Client: A phenylalanine on an exposed strand marks this site on a bacterial capsule biosynthesis phosphatase. The target sequence is: MRIVLDLDGTICTLKKEGESYADVTPLPGSVEALRRLKEEGHRIIIHTARHMKTCQGNVGEVLARVGGLTLDWLERYEIPYDEIVFGKPYGDVYVDDLALAYRSWDEVLERLNIG

The starting minibinder is: EKIVRFVGNNLKEAFETAVRLVDEISEELLKRYNGRVRVIFVISFEKLDDGRVSVVIRVNVERLNQ

Computed backbone of the complex, before any changes:
Amino acid sequence: MRIVLDLDGTICTLKKEGESYADVTPLPGSVEALRRLKEEGHRIIIHTARHMKTCQGNVGEVLARVGGLTLDWLERYEIPYDEIVFGKPYGDVYVDDLALAYRSWDEVLERLNIG
Amino acid sequence: EKIVRFVGNNLKEAFETAVRLVDEISEELLKRYNGRVRVIFVISFEKLDDGRVSVVIRVNVERLNQ
Repeated sequence: MRIVLDLDGTICTLKKEGESYADVTPLPGSVEALRRLKEEGHRIIIHTARHMKTCQGNVGEVLARVGGLTLDWLERYEIPYDEIVFGKPYGDVYVDDLALAYRSWDEVLERLNIG
Repeated sequence: EKIVRFVGNNLKEAFETAVRLVDEISEELLKRYNGRVRVIFVISFEKLDDGRVSVVIRVNVERLNQ
């Protein structure tokens, strides 16, 4: 199946004040969970609003400021993914009938393992 | 509503090309509409099996209120 995931707060830690996006780290279990999902034949799509609020929706500025280091970070930590999409509208709340609210990767895998 | 597609040889090259294209498209559209629009992008990078990267740039404009 196609699994669409947020990046910040889902795959990696949220950037704290004074940190760079290069300083965030994978959340517990994220890399292994993504690897397992890919091994099971799922497509992993990262859809991120990273830096969109700061750049006031200007994706050119997002790419210029954090695009390269985001892609470098994904390669550095060997994050399993097939596609990354920049330009997700910043929102306080996302409402979607297909959404799973992230709490932990153990929970995500449990919720997806419906046979 | 405008879609630009290309394939880069690798992620770094695809990203660098995407940055250049976004800047060029923004500049062109801002000139075309005399600065009266906001240019909105959604950009995807998809890794292909052979190490190439497929890029899709989706472009929309919104009229700004005066």

How do they meet?

Consultant: Every structure and binding outcome here is computed rather than measured. The binder's second strand pairs with the target's edge, with backbone hydrogen bonds from binder I43, F45 and K47 to target F86, I84 and D82, respectively. Alongside, L11 and F15 on the binder's first helix rest against a target helix.

Client: Does F45R with K47V raise binding?

Consultant: It doesn't; predicted binding falls sharply. Binder F45 originally lies against target I84 and F86, while K47 forms a salt bridge with target E75. The mutant has no reliable docked arrangement. Charge in a greasy patch and a missing ion pair could each hurt.

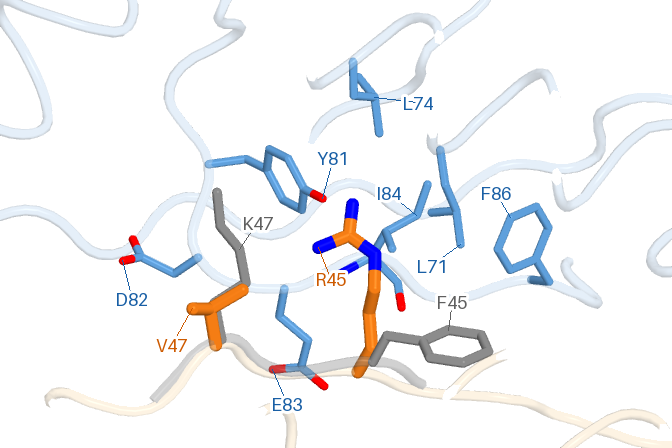
F45R and K47V laid onto the earlier pose near target Y81, D82, I84 and F86, with old side chains gray, new ones orange and target residues blue. In every panel, a dashed line is a polar contact in that particular model; some don't hold up in repeat predictions, and the text doesn't count them.

Client: Is binding preserved with K47A alone?

Consultant: No, it's predicted to be greatly reduced. Lysine reaches target E75 and leans on Y81; with alanine, the binder finds no convincing placement. Alanine can still make backbone hydrogen bonds, so the side chain appears to matter.

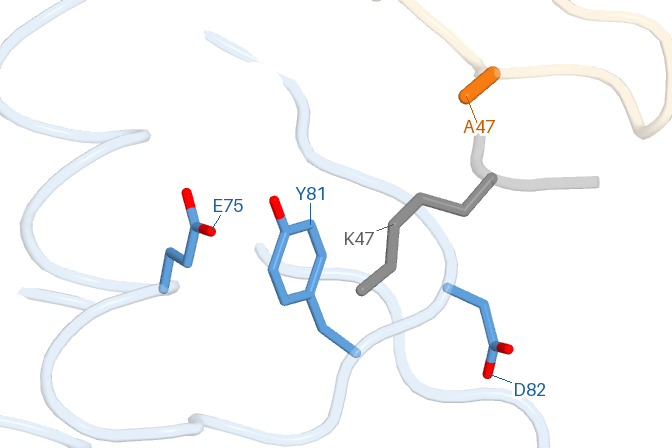
K47A beside target E75, Y81 and D82.

Client: If we introduce I43F, should we expect improvement?

Consultant: No, expect a decline. The ring keeps target L63 and the backbone bond, but trades packing against target V59 for F86. Binder F15 loses target L63 and binder F41 loses V59, despite new helix contacts with target G60 and A64. The bulk seems to shift the fit.

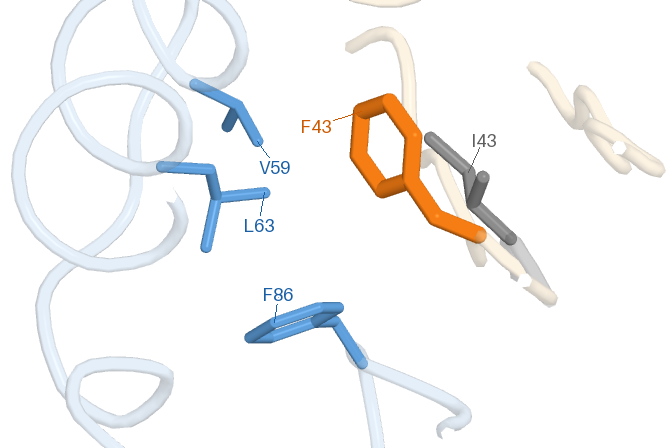
I43F among target V59, L63 and F86.

Client: True or false: K47Y makes a weaker binder.

Consultant: True, much weaker in the prediction. Tyrosine retains target Y81 and the backbone bond to D82, but the salt bridge disappears, and binder L11 also loses target E75. Packing apparently cannot replace the charge pair.

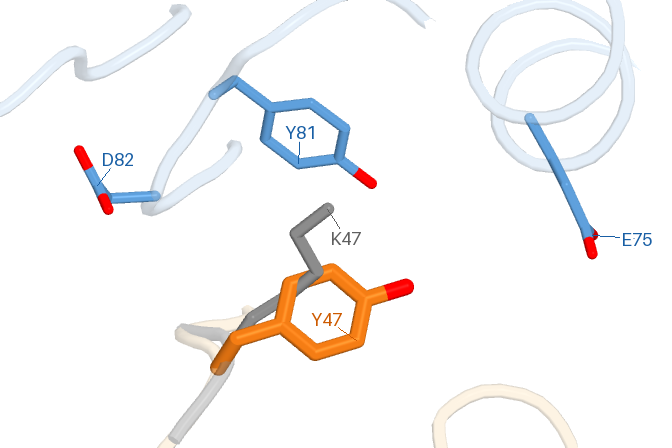
K47Y with target E75, Y81 and D82.

Client: Does F41A cost us anything?

Consultant: No cost; modelled binding holds. Either side chain at this binder strand position touches target V59, suggesting that the ring adds little. Without a gain, the starting design remains the incumbent.

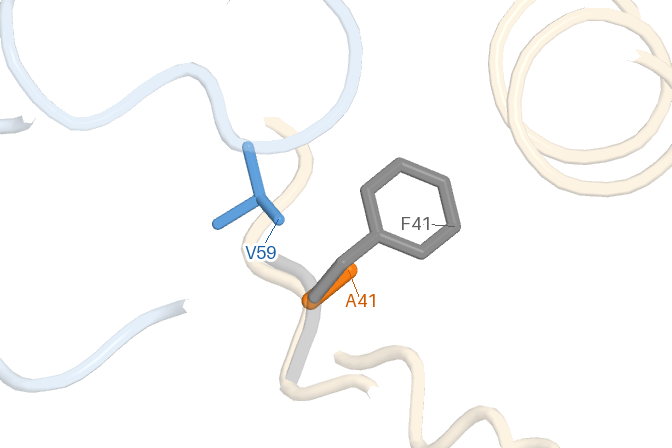
F41A next to target V59.

Client: Say whether K47P raises binding.

Consultant: It doesn't; computed binding drops steeply, and no dependable complex emerges. Proline has neither the charge for target E75 nor a backbone NH for strand pairing, so it may also disturb the link to target D82.

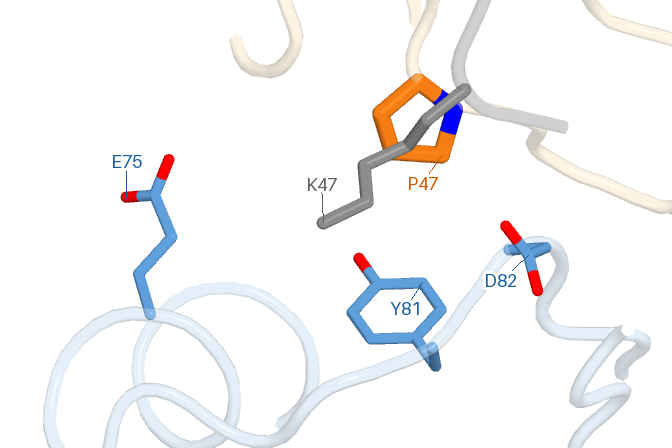
K47P near target E75, Y81 and D82.

Client: Is binding preserved in the L11G mutant?

Consultant: No, the prediction is weaker binding. Leucine covers target L71 and E75, whereas glycine makes no lasting contact, and binder K47 loses its salt bridge too. Leucine may help hold that pair together, and glycine may also loosen the helix.

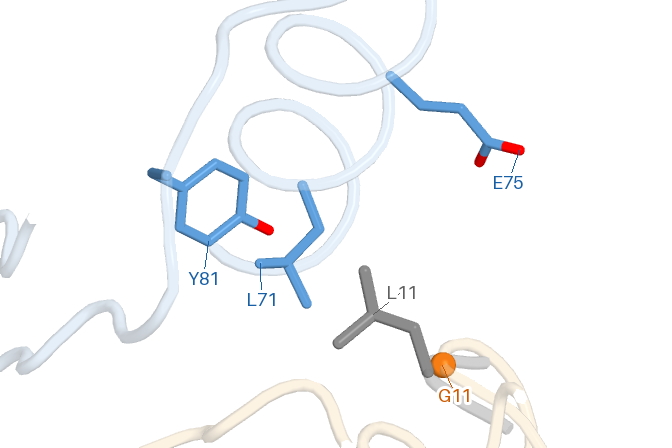
L11G facing target L71, E75 and Y81.

Client: Should we expect I43V to improve the binder?

Consultant: Yes, improvement is expected, and this mutant becomes the incumbent. Valine keeps target L63 and the backbone bond to F86 while giving up V59. No new contact explains the gain. Given the decline with phenylalanine, a smaller, strand-friendly side chain may simply seat better.

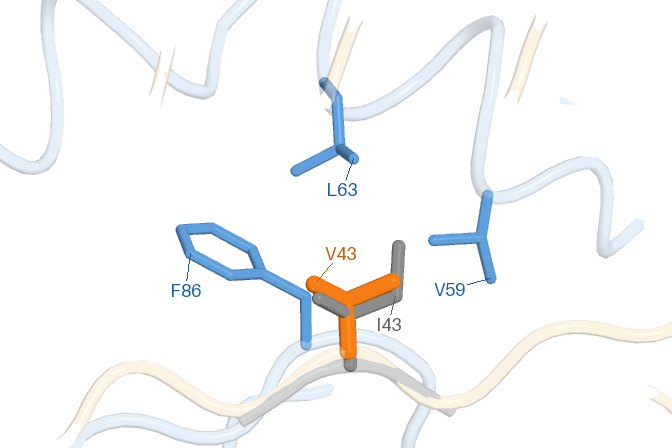
I43V among target V59, L63 and F86.

Client: With V43 carried forward, true or false: F45I weakens binding.

Consultant: False; predicted binding barely shifts. Isoleucine stops packing against target I84 but keeps the backbone bond there and still touches F86. Binder S44 exchanges packing on target E83 and V85 for a hydrogen bond to E83. A ring seems optional, though the incumbent keeps F45.

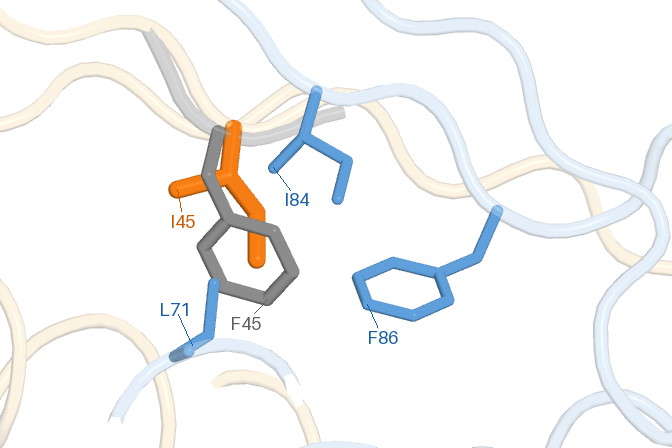
F45I with target L71, I84 and F86.

Client: Is there a price for Q66N?

Consultant: No, computed binding holds, and the edit isn't kept. Neither amide at the binder's tail makes a persistent contact with the target, which probably explains the indifference.

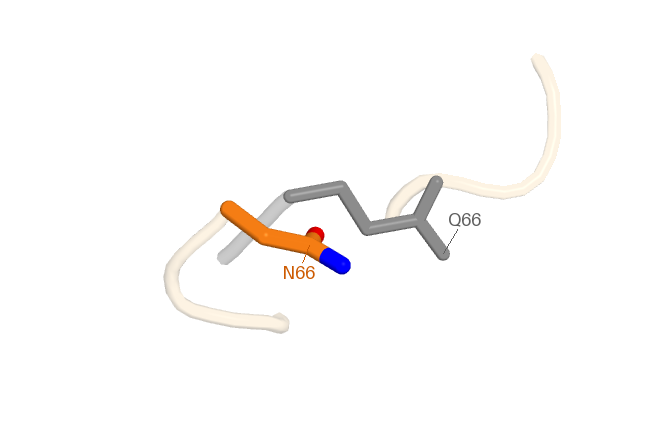
Q66N, with no target residue close enough to draw.

Client: Do L11F and K47R together raise binding?

Consultant: They don't; they lower it greatly in the prediction. Binder F11 keeps target L71 but loses E75. Arginine retains target Y81 and the D82 backbone bond, yet forms no salt bridge. Positive charge alone seems insufficient, though either edit could be spoiling the geometry.

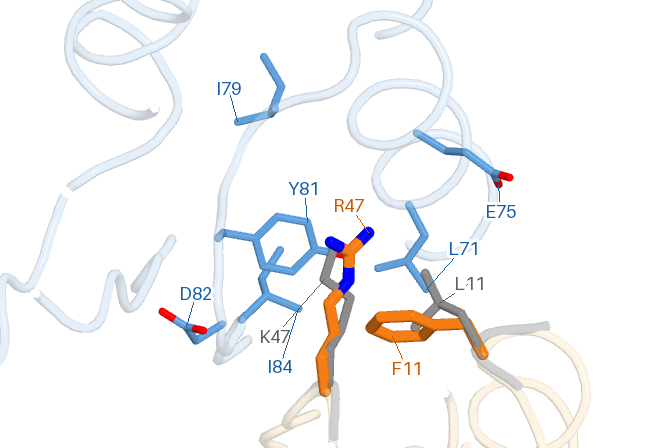
L11F and K47R around target L71, E75, Y81 and D82.

Client: Is binding preserved with V19M and F45V?

Consultant: No, modelled binding is reduced. On the binder helix, methionine settles against target L63, which V19 only grazes. But V45 keeps just its backbone bond, losing the packing against target I84 and F86, and binder V43 and S44 lose packing too. Valine may be too small, or methionine may crowd its neighbors; the pair leaves that open.

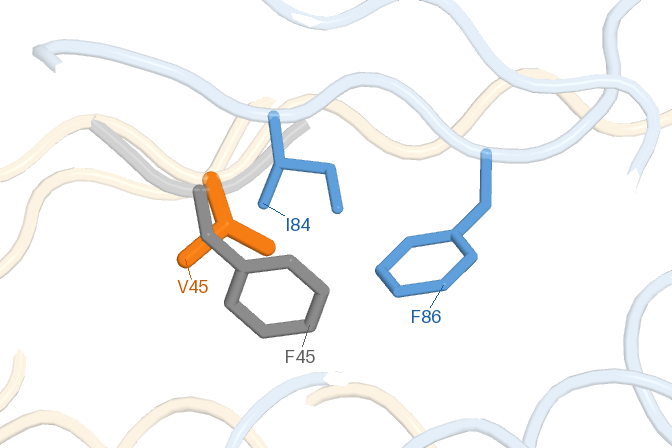
F45V beside target I84 and F86.

Client: If we introduce F15T and S44Y, should the binder improve?

Consultant: No, expect a large decline. Binder F15 spreads across target L63, G67, G68 and L71, while threonine reaches only L71. On the binder strand, Y44 keeps target V85 but loses E83. New contacts from binder V19 and V22 don't compensate. Glycines leave a flat helix surface suited to a ring, so uncovering it plausibly hurts, although tyrosine may share the blame.

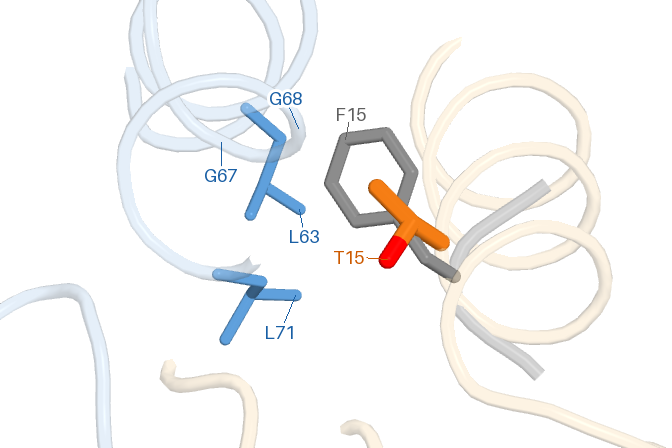
F15T opposite target L63, G67, G68 and L71.

Client: True or false: L11K with V43I makes a weaker binder.

Consultant: True, it's predicted to be far weaker. Binder K11 still touches target L71 and gains salt bridges to D72 and E75, but binder K47 loses its own bridge. The lysines may compete for E75. Meanwhile, I43 regains target V59 but undoes an earlier improvement, so L11K cannot take all the blame.

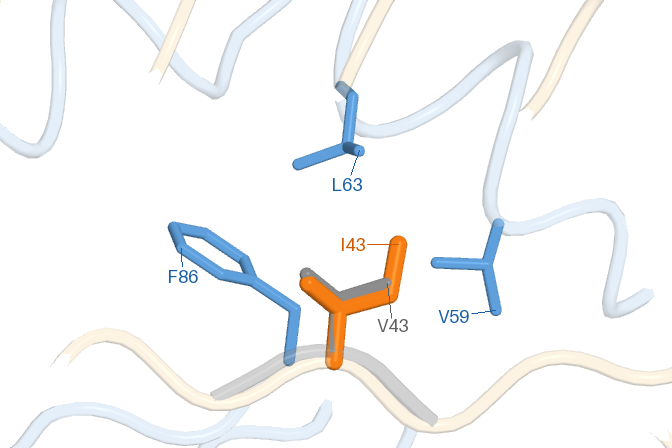
V43I with target V59, L63 and F86.

Client: Does F15H with F45I cost us any binding?

Consultant: No cost is predicted, but no gain either, so the incumbent stays. Histidine still covers target G67, G68 and L71, and hydrogen bonds to the backbone of L63 and G68. Binder V19 now meets target L63 and A64, while I45 again keeps target F86 and the I84 backbone bond. A polar ring seems an adequate substitute over the glycines.

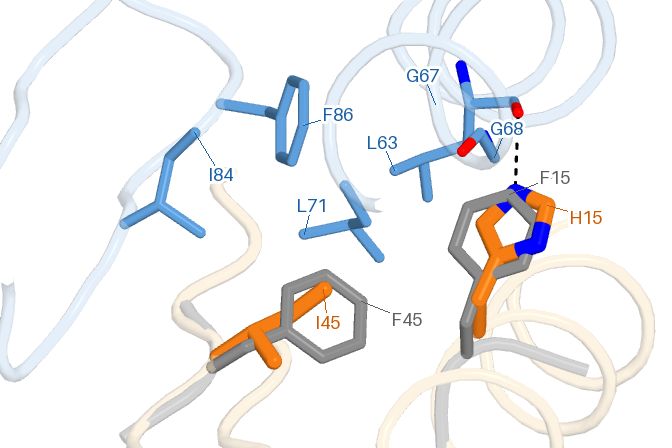
F15H and F45I near target L63, G67, G68, L71, I84 and F86.

Client: Say whether F15H with V22L raises binding.

Consultant: It does in the prediction, and both edits enter the incumbent. Histidine makes the same hydrogen bonds and packing as before. Further along the binder helix, V22 only skims target G60 and L63, whereas leucine rests on V59 and G60. Binder V19 gains target L63 and A64, and binder F45 gains L63. Leucine's longer reach plausibly helps, but no mutant isolates it, so the credit belongs to the pair.

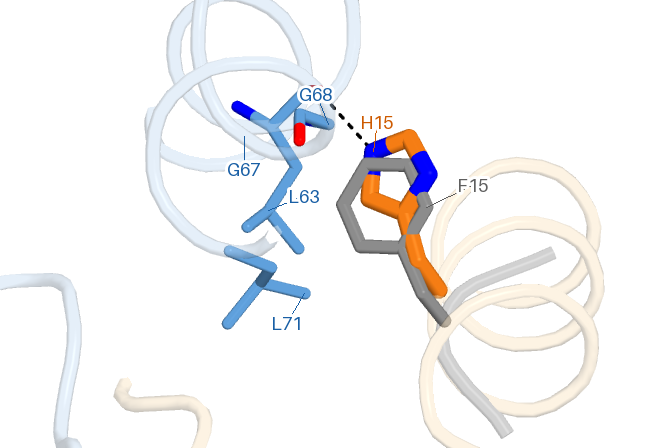
F15H against target L63, G67, G68 and L71.

Client: Which design comes out best overall?

Consultant: The one carrying F15H, V22L and I43V. It has a confidently modelled interface and is predicted to bind far better than the start. Its sequence is: EKIVRFVGNNLKEAHETAVRLLDEISEELLKRYNGRVRVIFVVSFEKLDDGRVSVVIRVNVERLNQ

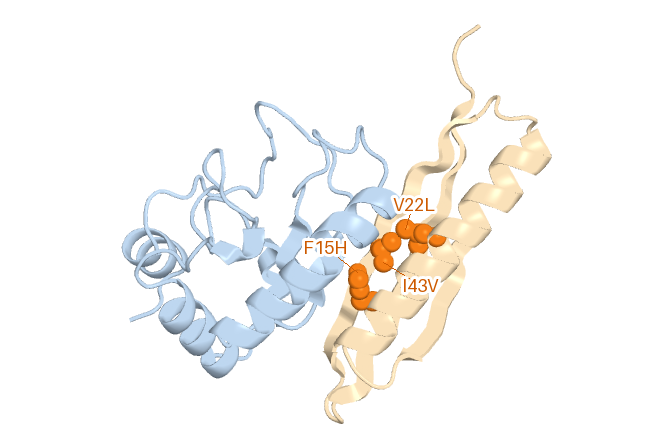
The whole final complex, with the target pale blue, the binder pale orange and the side chains that differ from the start as orange spheres.

Client: So what does this target want from a binder?

Consultant: The predictions favor a strand paired with target D82, I84 and F86, plus a lysine at binder position 47 that reaches target E75, with binder L11 close by. Along that strand, they prefer compact valine at 43 and a sizeable hydrophobic residue, phenylalanine or isoleucine, at 45. Position 41 needs no ring.

On the binder helix, they favor a flat ring at 15 over target G67 and G68, best as histidine combined with leucine at 22 against target V59 and G60. They argue against replacing binder K47, putting glycine at 11 or adding bulk at 43. Combinations that disrupt the salt bridge from K47 also fare badly in the predictions, even when they create new charge pairs nearby.